Designing a minibinder against a DUF1905 protein

The binder covers a patch of strands and loops rich in aromatic side chains, with charged residues among them. This surface belongs to a DUF1905 domain-containing protein from the Terrabacteria group, and the starting design is a helical minibinder of 84 residues.

Target sequence: MTGDALEVTGEVWYWRGPAPYHFVTVPMPQAEEIREIAAEVTYGWGMIPVSGRLGATEFTTSLWPKDGGYVVPLKDAVRRAEQIDLDDTVTVHLTIAPRDR

Starting binder: EELSEEEEEYIDYLKVMIAFAMDDGEEGEFDEEELKEFKKALKYLKKNRPDKFKEFVKDVRDQLDKGHISPNLLEMYKIVKEVQ

Predicted starting complex, target first:
Amino acid sequence: MTGDALEVTGEVWYWRGPAPYHFVTVPMPQAEEIREIAAEVTYGWGMIPVSGRLGATEFTTSLWPKDGGYVVPLKDAVRRAEQIDLDDTVTVHLTIAPRDR
Amino acid sequence: EELSEEEEEYIDYLKVMIAFAMDDGEEGEFDEEELKEFKKALKYLKKNRPDKFKEFVKDVRDQLDKGHISPNLLEMYKIVKEVQ
């Protein structure tokens, strides 16, 4: 019932805001696919719950709507486990959460 | 509809905070600095964009009413009440 995992490849960037957070941008074709089902899966603010895997590390997070698309937040624990730094290119495997949430 | 760069930064911070509050991972509780910055962001929004502040408050209330209760979300709501 859950669709196939999405593979998001991109460079790691960070947002300096009130605290530094790291992200990878979902490419527009995949972002459009997510947008088509967003209303069915969002829990508010357009946030899309996902499970993910980066390298050998599994995690959960939410896709964050930005600039007409989505970004994947990379938690510090995930980045440290996979030795990921700013400007690295990474591939994140995502699965959108069931809509019963 | 049009957000200044500063307004957008505060709204984005609120999105990050709610994302961490809604994800049940064992990443730990928000620390004191995160909560302090969250409160500043809420006060900014209430003063400068009360429409966005009301929207955020409603969204947090909706999650609590649906039974999506976590320690982080409850902590966030306590701060929301302080700002209201």

All structures and outcomes here are model predictions, untested by experiment. Each candidate carries substitutions in the binder and is compared with the reference, the best design up to that point.

All told, the Asp12Glu+Lys15Met candidate is predicted to bind more weakly. In the reference, both positions lie on the first helix: Asp12 forms a salt bridge with target Lys66, and Lys15 lies against target Met47 and Trp64. The candidate has no reliable placement, so the longer acid or the lost positive charge could be responsible.

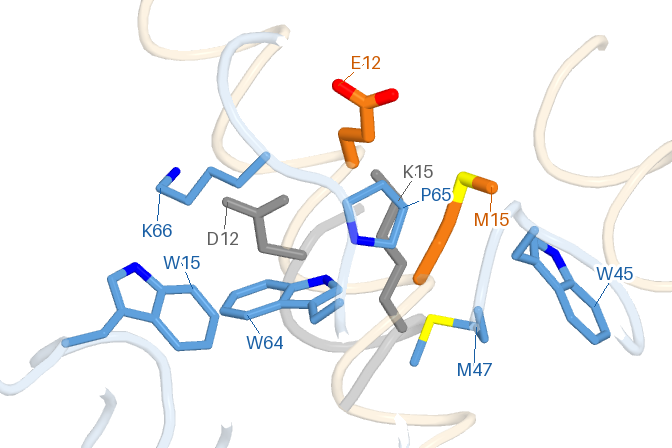
Asp12Glu+Lys15Met laid onto the earlier pose near target Met47, Trp64 and Lys66, with old side chains gray, new ones orange and target residues blue. These views use one predicted model apiece and draw its polar contacts as dashes; the text counts only contacts that most of the models share.

If the binder undergoes Glu9Arg+Asp12Ser, its complex is expected to form less readily. Glu9 only grazes target Trp15, while serine at 12 gives up the charge that pairs with target Lys66. No convincing pose emerges, perhaps because this stretch of helix needs its acidity.

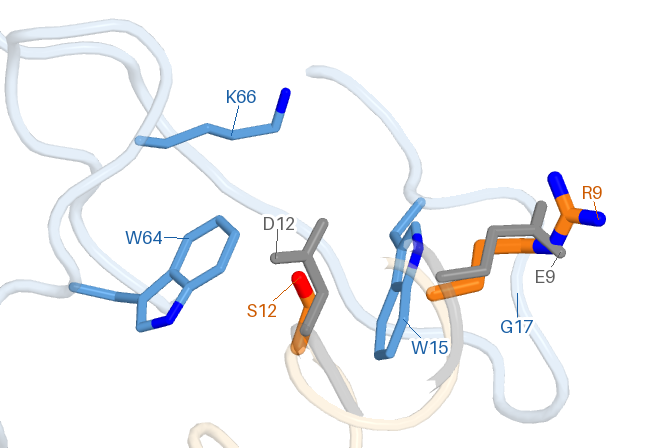
Glu9Arg+Asp12Ser near target Trp15, Trp64 and Lys66.

Given Asp12Phe+Met22Tyr, the model expects diminished binding. A ring replaces the acid beside target Lys66, and another replaces the flexible methionine against target Tyr43. The pose is again uncertain. Aspartate seems to suit position 12, though none of its replacements is tested alone.

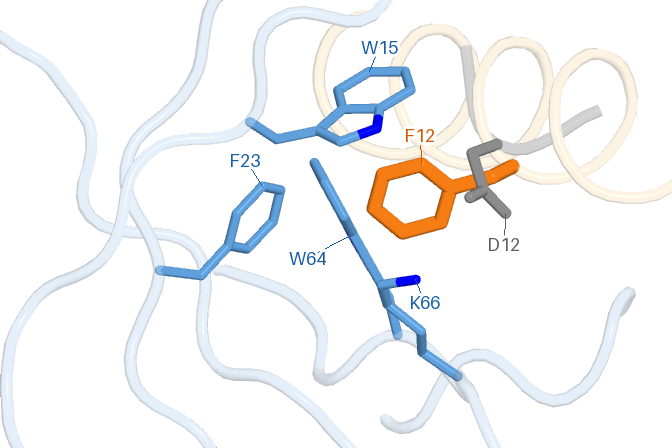
Asp12Phe near target Trp15, Trp64 and Lys66.

For Glu9Arg+Val16Ala, the computed verdict is worsened binding. Binder Val16 nestles among target Trp15, Tyr21, Phe23 and Trp64, an aromatic pocket that alanine would probably underfill. With no dependable pose, that cost cannot be separated from the charge reversal at 9.

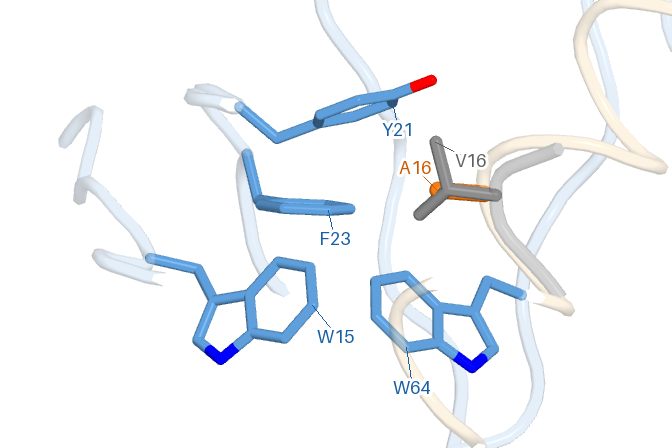
Val16Ala among target Trp15, Tyr21, Phe23 and Trp64.

In this model, Glu9Leu+Gln63Ser leaves the binder worse at binding. Position 9 loses its charge, and serine may be too short to stand in for Gln63, which reaches from the third helix to hydrogen-bond with the backbone of target Tyr43. The model cannot place this candidate with confidence.

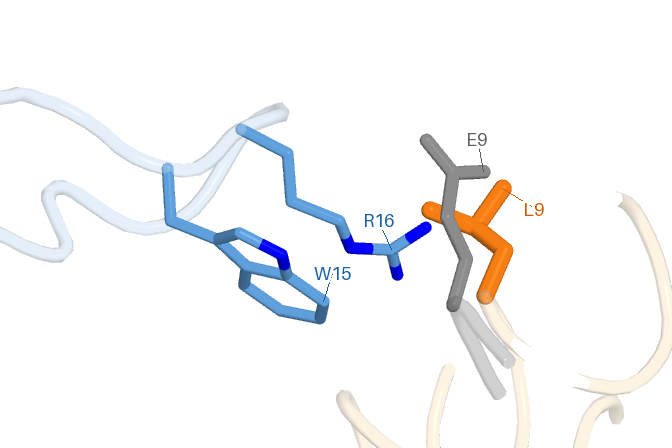
Glu9Leu near target Trp15 and Arg16.

Against the reference, Lys15Arg+Gly25Ser computes as positive for binding. Arg15 keeps the lysine's contacts with target Met47 and Trp64, and also lies against target Trp45 and hydrogen-bonds to its backbone. Its flat guanidinium group suits both jobs. Ser25, in a loop, just brushes target Thr60, and binder Asp23 gains a salt bridge to target Lys75. Arginine is the likelier contributor, and both substitutions carry forward.

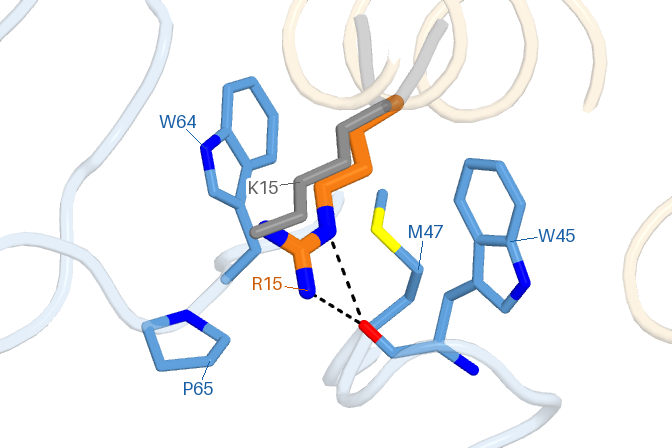
Lys15Arg beside target Trp45, Met47 and Trp64.

Overall, the Glu9Asp+His68Val candidate is predicted to bind more strongly. Where Glu9 hardly met the target, the shorter Asp9 forms a salt bridge with target Arg16, as does binder Glu37. Binder Tyr13 also gains a hydrogen bond to target Tyr21. These gains plausibly outweigh the loss of the loop histidine's hydrogen bond to the backbone of target Arg99. This becomes the reference.

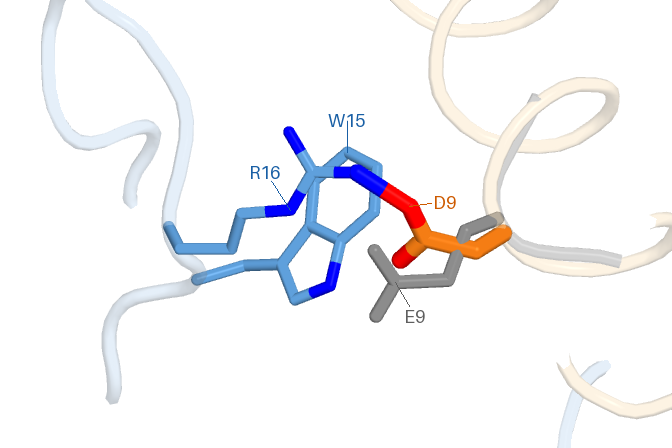
Glu9Asp beside target Trp15 and Arg16.

With Glu27Asp+Gln63Thr, the modelled complex forms far less readily. In the reference, loop residue Glu27 rests on target Lys75, while Gln63 now only skims target Arg99. Shorter side chains may lose reach, and threonine is a poor helix former, but there is no trustworthy pose, and such modest contacts do not explain so large a drop.

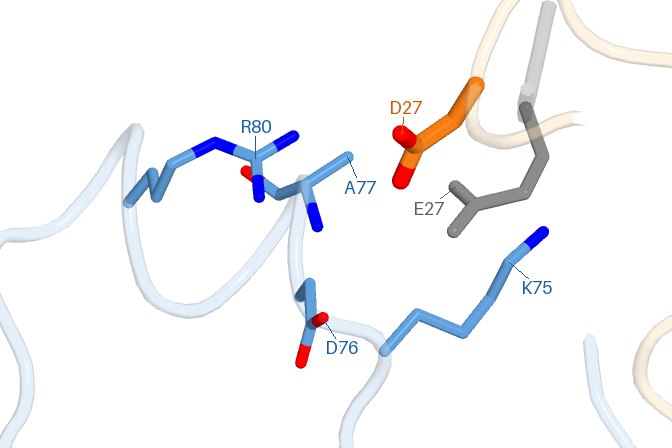
Glu27Asp laid onto the earlier pose near target Lys75, Asp76 and Arg80.

Given Asp23Thr+Glu37Phe, the model expects greatly diminished binding. Loop residue Asp23 pairs with target Lys75 and hydrogen-bonds to target Thr60, while Glu37 on the second helix pairs with target Arg16. Neither neutral replacement holds a steady contact. The binder shifts, and its Asp9 and Asp12 lose their salt bridges too, suggesting that these charge pairs help set its position.

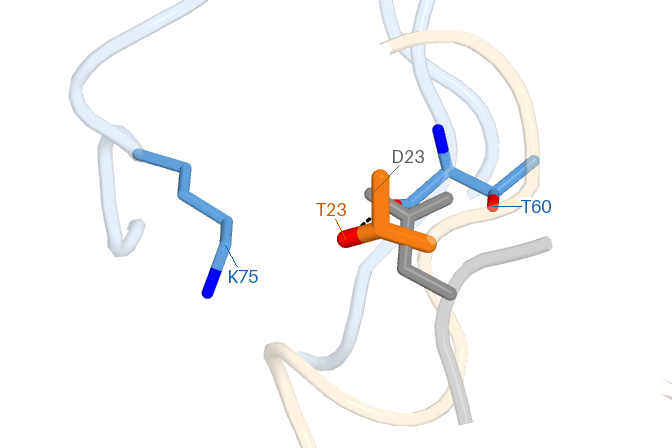
Asp23Thr near target Thr60 and Lys75.

For Glu27Phe+Glu37Arg, the predicted verdict is much worsened binding. Phe27 leaves target Lys75 for Thr57 and Ala77, and Arg37 lies on target Ala19 instead of pairing with Arg16, which would likely repel it. The pose shifts, breaking the salt bridge from binder Asp9 and parting binder Val16 from target Trp15.

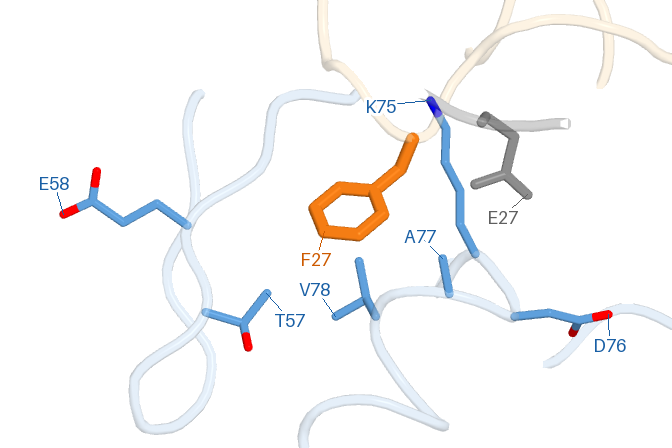
Glu27Phe near target Thr57, Lys75 and Ala77.

In this model, Arg15Met+Asp23Arg appears to make a poorer binder. Methionine cannot donate the arginine's hydrogen bond to target Trp45, and a positive residue at 23 cannot pair with target Lys75. The binder adopts a different pose, with Met15 grazing target Ala19 and Arg23 on target Trp15, as though its anchors were gone.

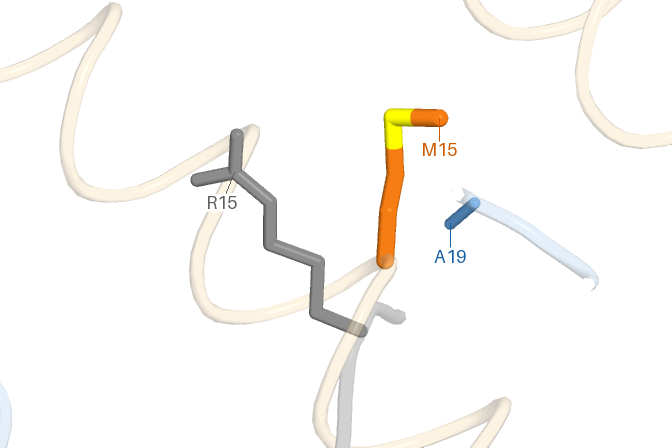
Arg15Met near target Ala19, with the old binder laid onto the new pose.

Compared with the reference, Ile11Thr+Phe20Tyr computes as strongly negative for binding. On the first helix, Ile11 covers target Trp45, and Phe20 fits against target Tyr21, Pro73 and Lys75. Threonine offers less nonpolar surface, and tyrosine's hydroxyl may crowd its site. Without a reliable pose, either remains possible.

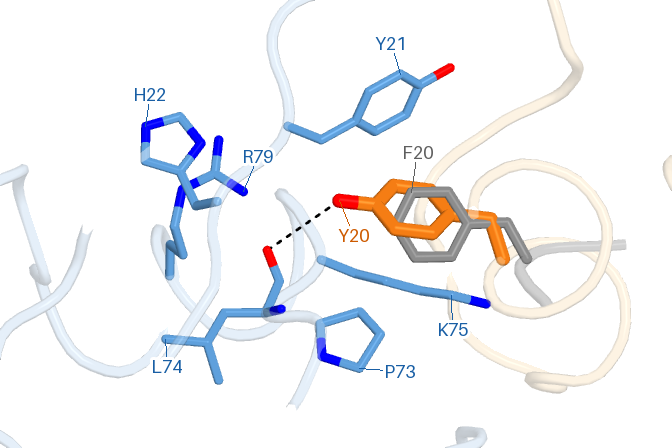
Phe20Tyr near target Tyr21, Pro73 and Lys75.

Taken together, Val16Leu+Asp59Ile is predicted to bind far more strongly. Leu16 meets the same target rings as valine, Trp15, Tyr21, Phe23 and Trp64, and probably fills the pocket better. On the third helix, Asp59 was scarcely touching the target, whereas Ile59 sits against target Tyr43, Gly44 and Trp45, and binder Gln63 regains target Tyr43. Both substitutions put more hydrocarbon against aromatic surface, and they enter the reference together.

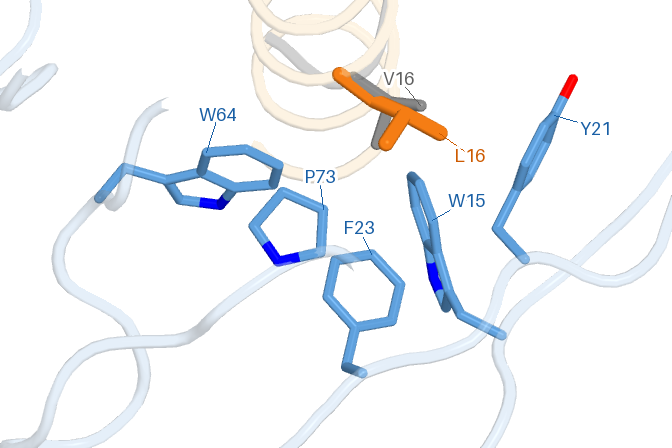
Val16Leu among target Trp15, Tyr21, Phe23 and Trp64.

If the binder takes Ile11Phe+Val68Gln, its complex is expected to form much less readily. Phe11 still meets target Trp45, and Gln68 hydrogen-bonds to target Arg99, which Val68 rests on in the current reference. Elsewhere, binder Glu8 loses its salt bridge to target Lys66, and binder Gln63 leaves target Tyr43. The bulkier ring may disturb the seating, though the contacts only partly explain the loss.

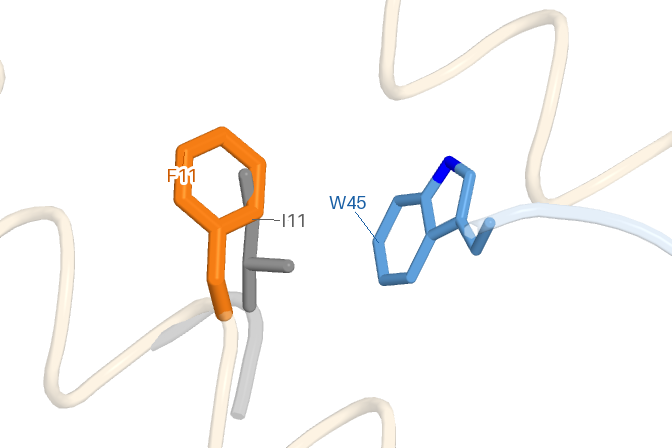
Ile11Phe beside target Trp45.

Given Met17Phe+Lys52Leu, the model expects reduced binding. Met17 on the first helix touches target Tyr21, but phenylalanine finds no lasting contact, and binder Leu16 slips off target Trp15. Position 52 on the third helix only brushes target Trp45 either way, so the rigid ring at 17 is the likelier cause.

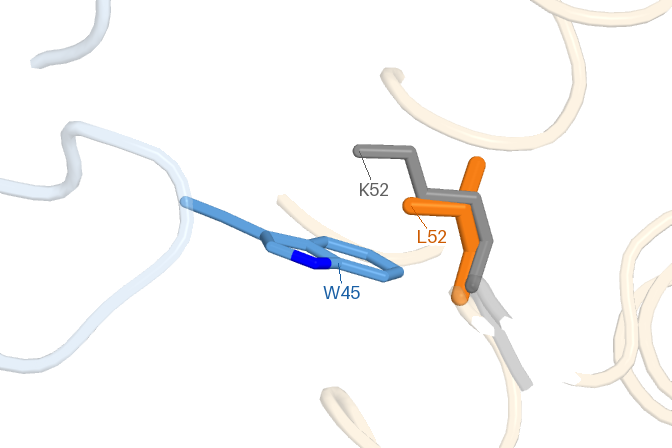
Lys52Leu near target Trp45.

For Tyr13Ala+Phe20Gln, the computed verdict is roughly steady binding. Alanine gives up the tyrosine's hydrogen bond to target Tyr21 and most of its packing, while Gln20 keeps only target Tyr21. Binder Leu16 loses target Trp15 and Phe23. New contacts from binder Asp9 and Tyr10 to target Pro18 may compensate, but the tolerance is not fully explained. The reference stays.

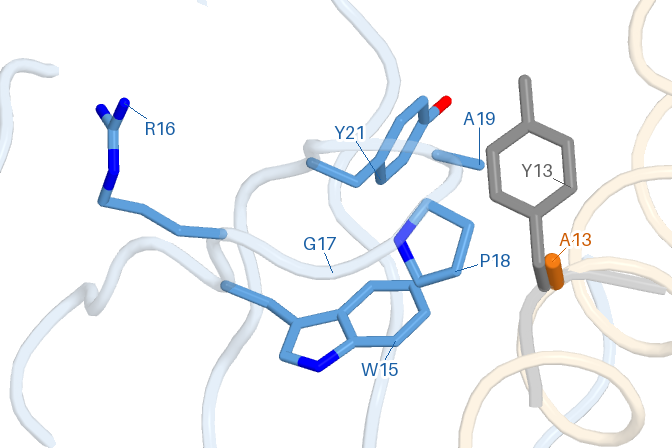
Tyr13Ala near target Trp15, Pro18 and Tyr21.

The best design overall carries Glu9Asp+Lys15Arg+Val16Leu+Gly25Ser+Asp59Ile+His68Val. It is predicted to bind far better than the start, with a confidently modelled interface.

Final binder: EELSEEEEDYIDYLRLMIAFAMDDSEEGEFDEEELKEFKKALKYLKKNRPDKFKEFVKIVRDQLDKGVISPNLLEMYKIVKEVQ

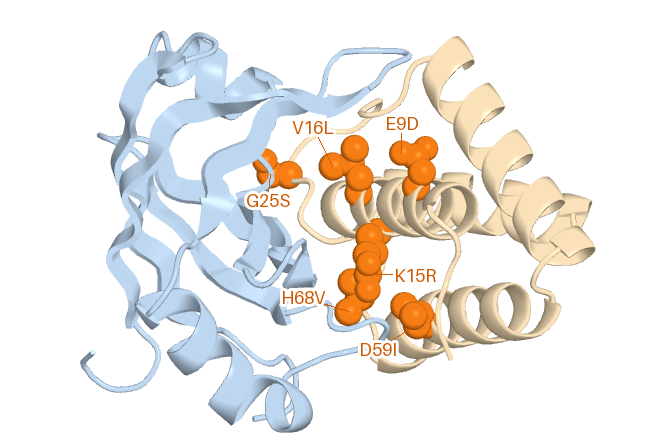
The final complex, with the target pale blue, the binder pale orange and side chains that differ from the start as orange spheres.

The predictions favor a binder that lays aliphatic side chains against this target's rings: leucine at 16 in the pocket of target Trp15, Tyr21, Phe23 and Trp64, isoleucine at 11 on target Trp45, and isoleucine at 59 over target Tyr43 to Trp45. Arginine at 15 adds packing and a backbone hydrogen bond at target Trp45. Around this core they favor acids facing the target's basic residues, with binder Asp9 and Glu37 at Arg16, Glu8 and Asp12 at Lys66, and Asp23 at Lys75. The binder's rings at 13 and 20 make broad contact but appear replaceable, at least together and with Leu16 and Ile59 present.

The predictions weigh against neutralizing or reversing those acids, shrinking position 16, putting methionine at 15, or introducing phenylalanine at 11 or 17 in the hope of matching rings with rings. Because every substitution is tested with a partner, each preference for a single position remains an inference.